The binder covers a surface of the target made of exposed β-strands, with nonpolar side chains beside them and loops all around. The target is an Immunity MXAN-0049 protein domain-containing protein from Stappiaceae, and the binder is an 89-residue minibinder. All the structures and binding outcomes here come from computation, and none has been measured.

Target sequence: MYAGRAVKPQHIPTKVQWSSKRYLPPDIFQSAGLIFVSDAFKDIIERHEPGVHQFFPVEVAFKDGSFARRMYFFNICNRLDTMDRERATAELIKEIAFEPRTGTFVFSRAKIGSAHAWVDKHVHYGQFFSSQVVDDFKRAGLTGLVVQPYAAL

Starting binder: VYRLRSDNYVSILEAEKDKDNIYAEFRVIDRKSGKEYLISVKYDKKKDLIYVKDIKTGKEKVYKRSELPYLYDLLEDATFLYVDGLYKD

Backbone model:
């Protein structure tokens, strides 16, 4: 889920299957568009933005069905319009910007404000973290976070 | 700022539902190869079948819902986000 809005727990899976038989899931991974995070990453997000986002407990199983790890479905509950429309050159299709094959994303610090995890309403699959969250993730030695940097002016 | 990326990026482009069908369109990017796929997915409730169509080529494959549990869950999520009010502006 990547709308940046709260969801009702009735539709949230309580058990998910990880793609490996041998290796534990990393501290963050994605499956079918859903974000799953470890306790450690949840703690990082909650330190920066306590009580803002949803975390639903899930049991992660190995490919053979055996227990792998307890994690959380992580739903970002902050929907913002953060693009610098004057500097960004990414093409919009129905007010949604896709991967910058035809331009670039530039974001506005003023529009981001103090946010640390958010969804940009105009970026397709646009889930974002602040530099502080990413730095804390790296400093904690956590695994699985794959991110792309963009300018925020 | 940092945008979250994954090896199996799936984007919801469209979604709709009625009493008989759940429908969505997805953009799928394999981040390792960089290949992009546009697919449409329709679940027929009466037949309990999922129709997966490559939008660009028109090629379609039909599956039982039990064969694609993850895609079915994604399809329900897409309609929940797009149709039931979580993805509006």
């Amino acid at each position: 889920m990547y709308a940046g809005r709260a969801v009702k727990p009735q539709h949230i899976p309580t058990k998910v299957q990880w793609s490996s038989k041998r290796y534990l899931p990393p501290d963050i991974f994605q499956s079918a568009g859903l974000i799953f995070v470890s306790d450690a990453f949840k703690d990082i997000i909650e330190r920066h933005e306590p009580g803002v986002h949803q975390f639903f407990p899930v049991e992660v199983a190995f490919k053979d069905g055996s227990f792998a790890r307890r994690m959380y479905f992580f739903n970002i509950c902050n929907r913002l319009d953060t693009m610098d429309r004057e500097r960004a050159t990414a093409e919009l299709i129905k007010e949604i910007a896709f991967e910058p094959r035809t331009g670039t994303f530039v974001f506005s610090r003023a529009k981001i404000g103090s946010a640390h995890a958010w969804v940009d309403k105009h970026v397709h699959y646009g889930q974002f973290f602040s530099s502080q969250v990413v730095d804390d993730f790296k400093r904690a030695g956590l695994t699985g976070l794959v991110v792309q940097p963009y300018a925020a002016l | 700022v940092y945008r979250l990326r994954s090896d199996n990026y799936v984007s919801i482009l469209e979604a709709e539902k009625d009493k008989d069908n759940i429908y969505a369109e997805f953009r799928v990017i394999d981040r390792k190869s960089g290949k992009e796929y546009l697919i449409s997915v329709k679940y027929d409730k009466k037949k309990d079948l999922i129709y997966v169509k490559d939008i660009k080529t028109g090629k379609e494959k039909v599956y039982k819902r039990s064969e694609l549990p993850y895609l079915y869950d994604l399809l329900e999520d897409a309609t929940f986000l797009y149709v039931d009010g979580l993805y509006k502006d």

At the start, the binder's first strand does most of the work. Its residues V1 to L4, and R5 just beyond, hydrogen-bond to the target's backbone. At the binder's other end, Y87 and D89 reach target loops.

## Y2K/L86E

What happens when Y2K/L86E puts charges into the binder's first strand and tail? Predicted binding is reduced, and the variant cannot be placed on the target with confidence. Binder Y2 had rested against target S131, V134, V147 and P149, a largely nonpolar patch that probably suits lysine poorly. Binder L86 had no lasting partner, which makes position 2 the likelier cause.

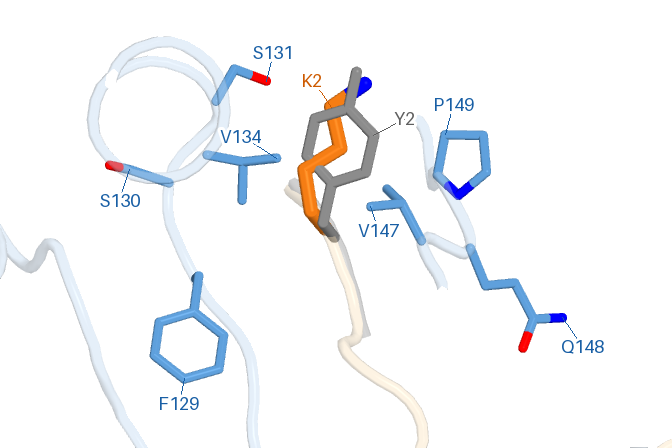
Y2K beside target V134, V147 and P149, with the old side chain gray, the new one orange and target residues blue. Each close-up shows one of several predicted models, with close polar atoms joined by dashes; the text goes by what most predictions agree on, which may be fewer bonds.

## L4E/Y70W

How does the binder fare with L4E/Y70W, in its first strand and helix? It underperforms the start in silico, with no reliable bound arrangement. Binder L4 had packed against target Q30, I35 and F129, while binder Y70 only grazed target A32. Burying a carboxylate among nonpolar groups is costly, a plausible explanation, although the tryptophan may contribute.

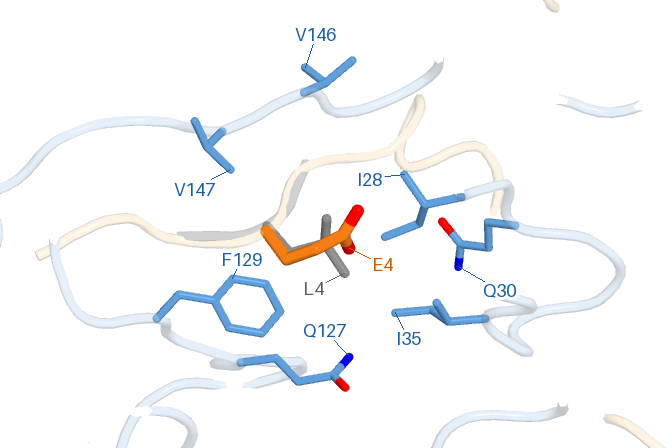
L4E among target Q30, I35 and F129.

## D73I/L86E

Suppose the tail glutamate comes with a helix replacement, as D73I/L86E? The modelled interaction gets stronger. Neither old side chain had a steady partner. Now binder I73 lies against target M1 and I12, and binder E86 forms salt bridges with target R79 and K121.

The binder also shifts, bringing its R65 to target H11 and separating its R3 from target E99. Nonpolar packing and charge pairing may both help, and both replacements are carried forward in the best design so far.

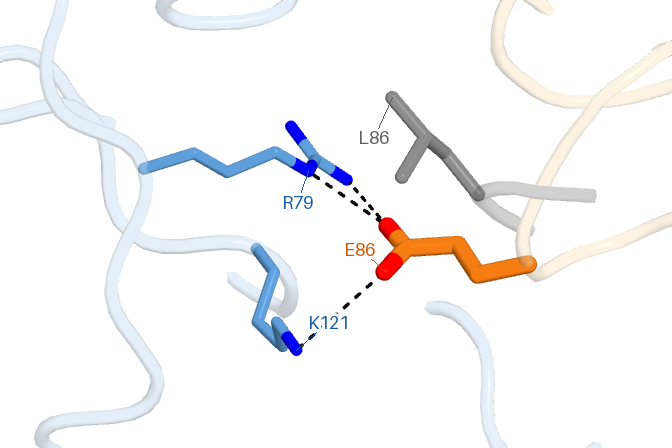
L86E near target R79 and K121, with the old binder laid onto the new pose.

## Y2M/Y70S

What follows from exchanging two binder tyrosines through Y2M/Y70S? Computed binding goes down relative to the best design so far. Binder M2 keeps the backbone bond to target F129 but no longer reaches S131. Binder S70 hydrogen-bonds to the backbone of target A32 while giving up G33. Either site may prefer the broad face of a ring.

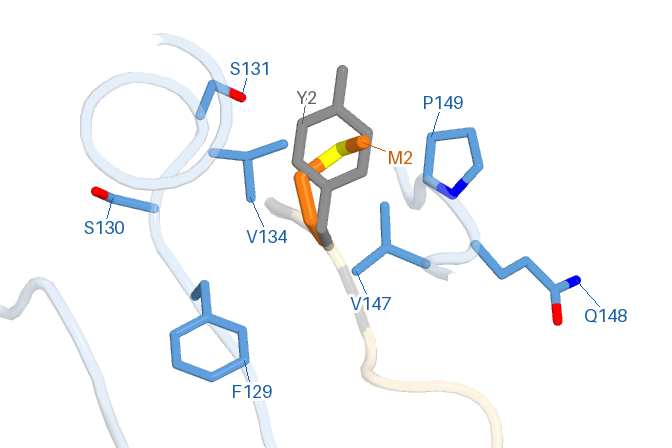
Y2M beside target F129, S131, V134 and P149.

## L74F/D77W

Does adding aromatic bulk to the helix with L74F/D77W make a difference? Predicted binding is essentially unchanged, so the pair is left behind. Binder residue 74 moves from target Y2 to G33 and L34. Binder W77 spreads over target Y2, A3, V7, L34 and F73, but surrenders the aspartate's salt bridge with target R5 and its hydrogen bonds to the target's first residues. The added packing may simply offset the lost polar bonds.

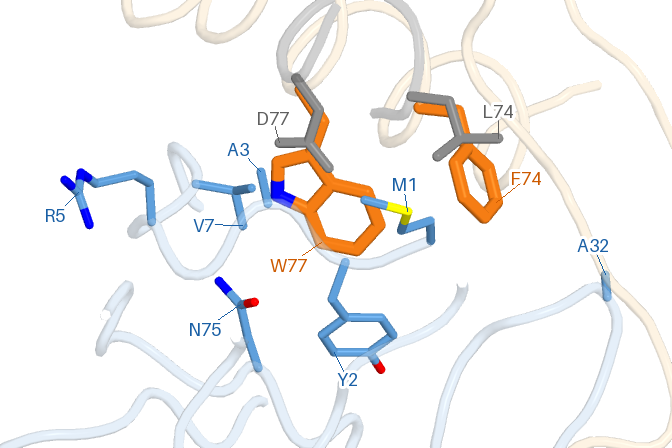
L74F/D77W near target M1, Y2, A3, R5 and V7.

## R5V/E86Y

And if R5V/E86Y removes a charge from each end of the binder? The modelled interaction gets weaker. Binder V5 preserves the backbone bonds to target Q30 and V146 and adds contact with V147. Binder Y86 still touches target R79 and K121, even hydrogen-bonding to R79, but a neutral ring cannot form salt bridges. That seems the likelier loss.

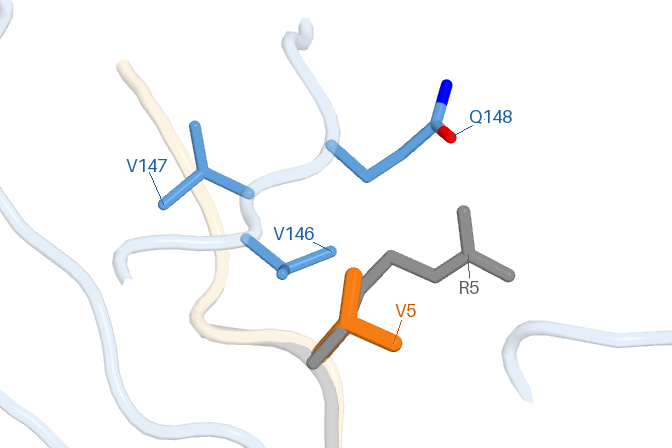
R5V alongside target V146, V147 and Q148.

## V1L/Y72D

Where does V1L/Y72D, at the binder's first residue and in its helix, take the design? Predicted binding is reduced. Binder L1 retains valine's packing against target F107, W118, F128 and A152 and extends to I112 and Y150. Binder D72 meets target H11, as the tyrosine did. Although binder Y87 leaves target I96, the contacts offer no clear explanation.

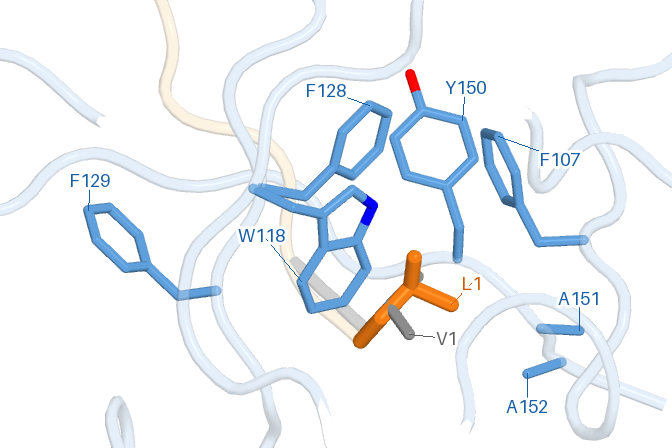
V1L among target F107, W118, F128 and Y150.

## P69E/Y87H

What should we expect of P69E/Y87H, in the helix and tail? This variant underperforms in silico. Binder residue 69 trades packing against target P13 for a hydrogen bond to H11. Binder H87 stays on target I96 but lacks tyrosine's hydrogen bonds to target R79 and the K121 backbone, perhaps because histidine is shorter. Either replacement could be responsible.

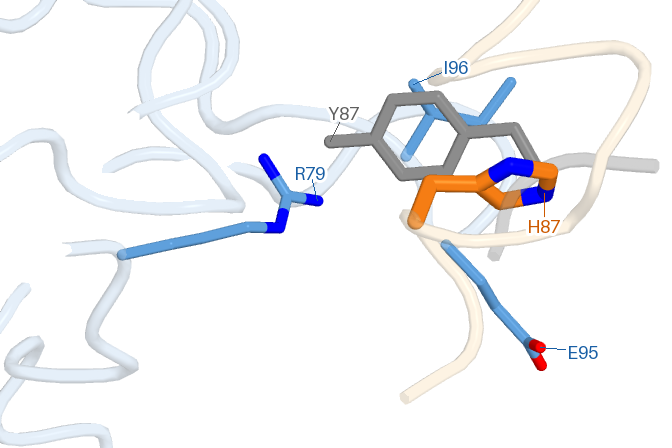
Y87H near target R79, E95 and I96, with the old binder laid onto the new pose.

## V1I/R5K

How much can a conservative pair like V1I/R5K matter? Computed binding goes down. Binder I1 gains packing with target I112 and Y150 and loses A152, while binder K5 keeps its backbone bonds and adds target V147 and Q148. These contacts do not settle the cause. Both larger residues tried at position 1 accompany a decline, hinting that valine fits better, but neither is tested alone.

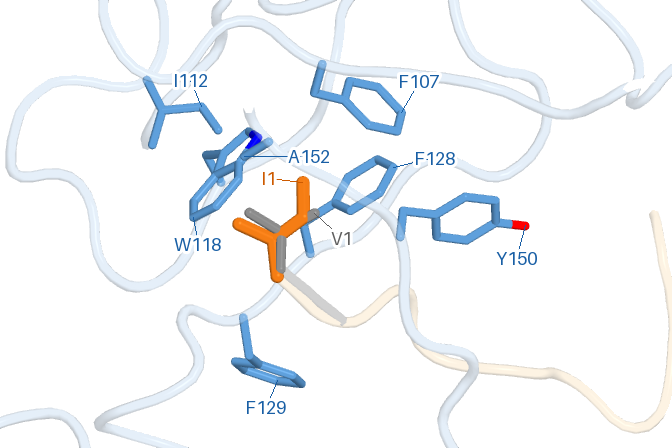
V1I among target F107, I112, W118 and F128.

## S6R/Y70F

What comes of S6R/Y70F, which lengthens a loop side chain and removes a hydroxyl from the helix? Predicted binding is improved, and this becomes the best design so far. Binder S6 had only brushed target Q30. Arginine hydrogen-bonds to target Q30, Q127 and the G33 backbone, and lies against I35. Binder F70 keeps target A32, G33 and L34 and adds Y2. Arginine's reach and hydrogen-bond donors offer an attractive explanation, though phenylalanine may share the credit.

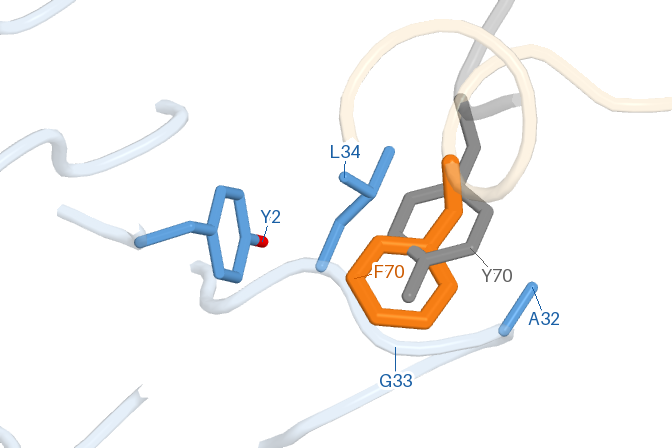
Y70F against target Y2, A32, G33 and L34.

## Y2F/R27T

What about removing a hydroxyl in the first strand and a charge in the third, with Y2F/R27T? The modelled interaction gets much weaker. Binder F2 has the same partners as the tyrosine, and binder residue 27 makes no steady contact in either form. Elsewhere, binder Y87 loses its hydrogen bond to target R79 and binder F70 leaves target Y2, but nothing at the replaced sites accounts for so large a drop.

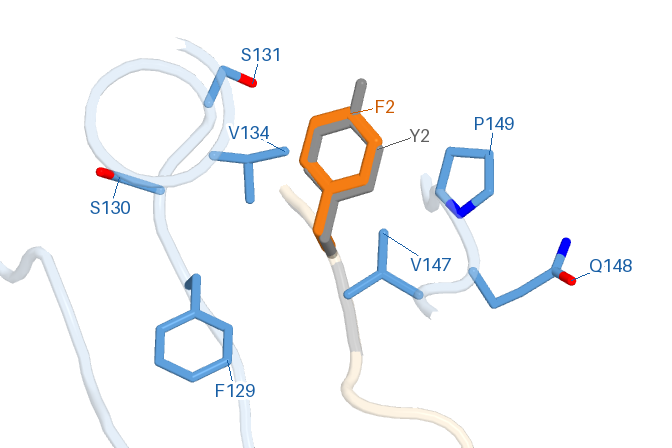
Y2F beside target S131, V134, V147 and P149.

## P69K/F80L

How does the design respond to P69K/F80L, both in the helix? Computed binding goes down sharply. Binder K69 still touches target P13. Binder F80 had spanned target A3, R5 and R79, whereas leucine reaches only A3. Aromatic faces pair well with arginine, so losing the ring may matter, as may losing proline's constraint on the backbone.

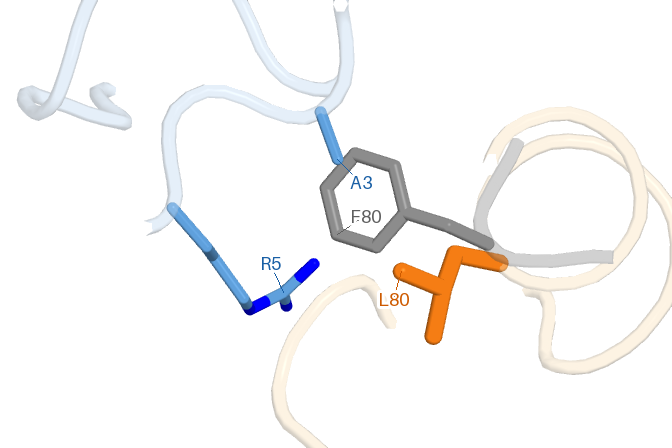
F80L near target A3 and R5, with the old binder laid onto the new pose.

## L74I/E86N

Which way does L74I/E86N, an isomer in the helix and an amide in the tail, move the design? Predicted binding is greatly reduced. Binder L74 has no steady partner at this stage, and isoleucine merely skims target A32. Binder N86 exchanges the salt bridges with target R79 and K121 for a hydrogen bond from its backbone to R79. As with E86Y, the missing charge is a reasonable suspect.

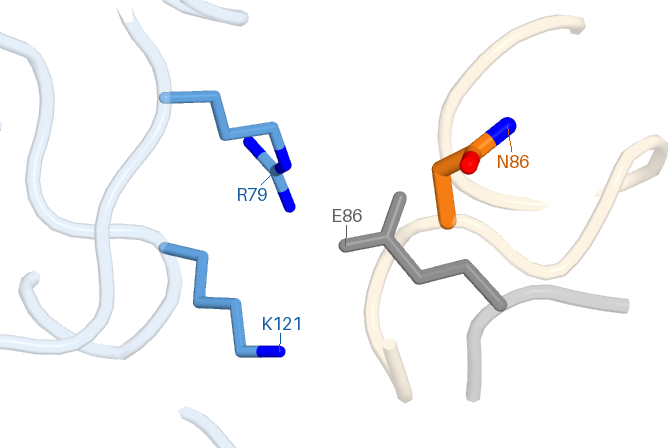
E86N near target R79 and K121.

## R6S/E86K

What if R6S/E86K restores the loop serine and reverses the charge at binder position 86? The variant underperforms in silico. Binder S6 gives up arginine's hydrogen-bond network and hardly reaches target Q30. Binder K86 finds no lasting partner, as might be expected near the positive target R79 and K121. Both losses plausibly count, but their shares cannot be separated.

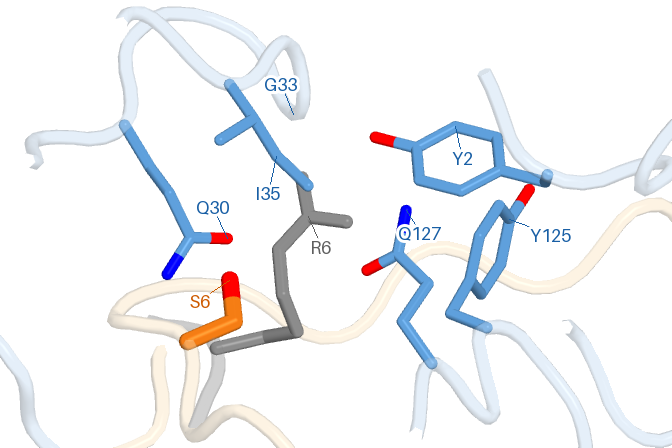
R6S among target Q30, G33, I35 and Q127.

## D7N/F26L

Is the design sensitive to D7N/F26L, in a loop and the third strand? Computed binding falls steeply, and the binder's position becomes uncertain. Binder D7 had scarcely met target Q30, and binder F26 had no steady target contact, so the interface does not explain this. These residues might support the binder's own shape.

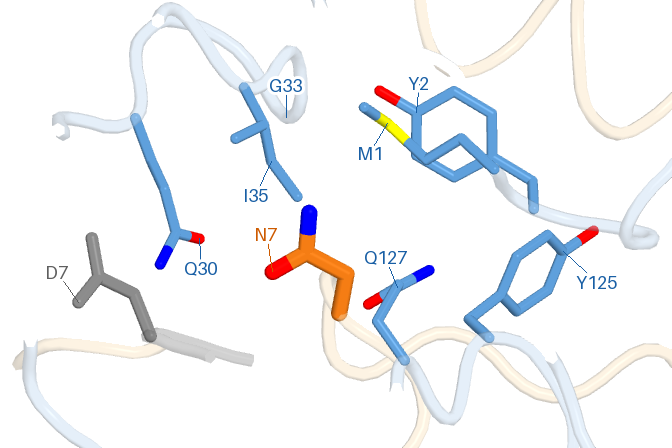
D7N near target Q30, G33 and Y125, with the variant laid onto the earlier design's pose.

## R5L/F80Y

What does R5L/F80Y do, with leucine after the first strand and a new hydroxyl on the helix? It outperforms the best design so far in silico and takes its place. Binder L5 retains the backbone bonds and extends its packing from target V146 to V147 and Q148. Binder Y80 keeps a ring against target A3 and R5, though it leaves R79.

Leucine may suit the target's valines. Yet lysine reached the same residues in a variant with reduced predicted binding, so reach alone is no explanation, and neither replacement can claim the gain.

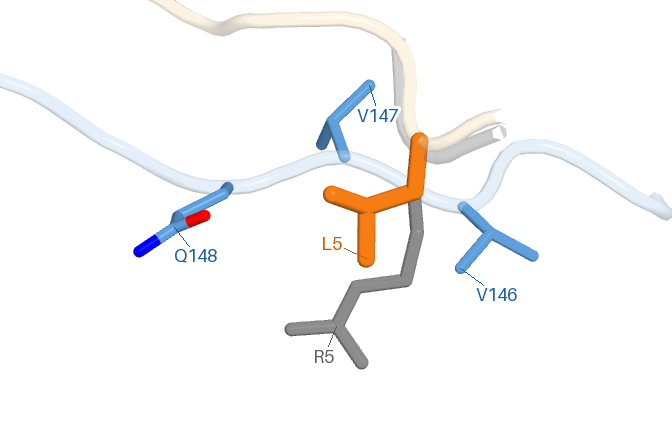
R5L alongside target V146, V147 and Q148.

## N8L/P69D

How about N8L/P69D, in the second strand and the helix? The modelled interaction gets far weaker. Binder residue 8 only grazes target Y125 in either form. Binder P69 had nestled against target P13 and L34, while aspartate makes just glancing contact with H11 and P13. Every charged replacement tried at position 69 accompanies a decline, suggesting a preference for proline, though each comes with another change.

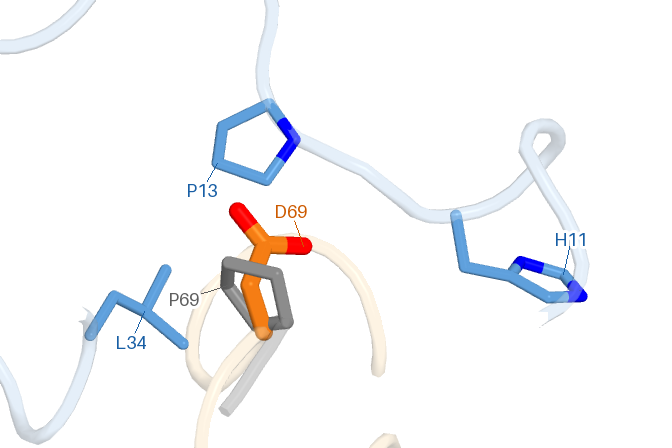
P69D near target H11, P13 and L34.

## E76Q/Y87W

What results when E76Q/Y87W neutralizes a helix charge and enlarges a tail ring? Predicted binding stays about the same, and the variant is not kept. Binder Q76 loses the salt bridge with target K8. Binder W87 remains on target I96 without tyrosine's hydrogen bonds. The contacts leave it unclear why these losses cost so little.

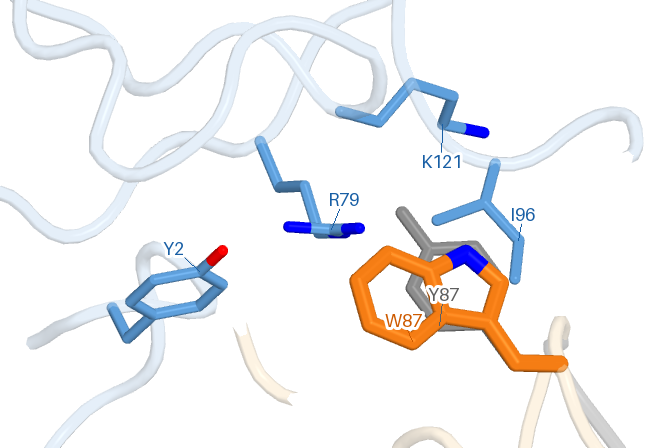
Y87W near target R79, I96 and K121.

## What this target wants

The best design overall comes from the R5L/F80Y variant. It carries R5L/S6R/Y70F/D73I/F80Y/L86E, has a confidently modelled interface, and far outperforms the start in silico.

Final binder: VYRLLRDNYVSILEAEKDKDNIYAEFRVIDRKSGKEYLISVKYDKKKDLIYVKDIKTGKEKVYKRSELPFLYILLEDATYLYVDGEYKD

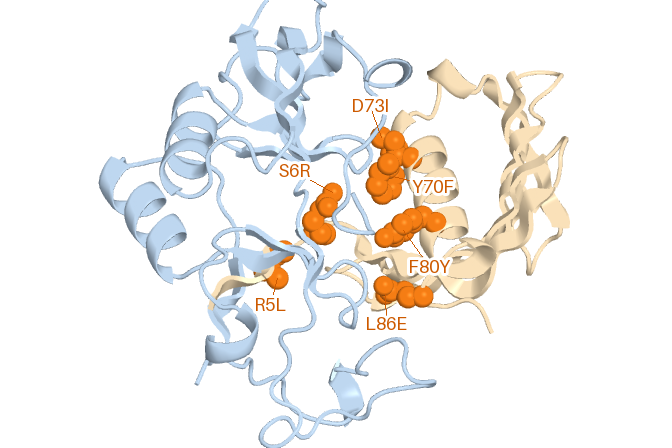
The whole final complex, with the target pale blue, the binder pale orange and side chains that differ from the start as orange spheres.

The predictions favor a first strand paired with the target's backbone, with binder V1 against target F107 and W118, binder Y2 over target V134 and P149, and binder L4 on target I35 and F129. Just beyond, they favor leucine at binder position 5 and a long hydrogen-bond donor, arginine, at 6.

Along the binder's helix, the favored pattern is nonpolar P69, F70 and I73 against target loops, with an aromatic ring at 80 beside target A3 and R5. In the tail, it is a negative charge at 86 facing target R79 and K121. Binder positions 74, 76, 77 and 87 appear to accept some alternatives.

The predictions argue against charges at binder positions 2, 4 and 69, larger side chains at 1, and giving up binder Y2, R6 or E86. Even residues with little target contact, such as binder D7, F26 and R27, call for care. Because the replacements come in pairs, each single-position preference remains an inference.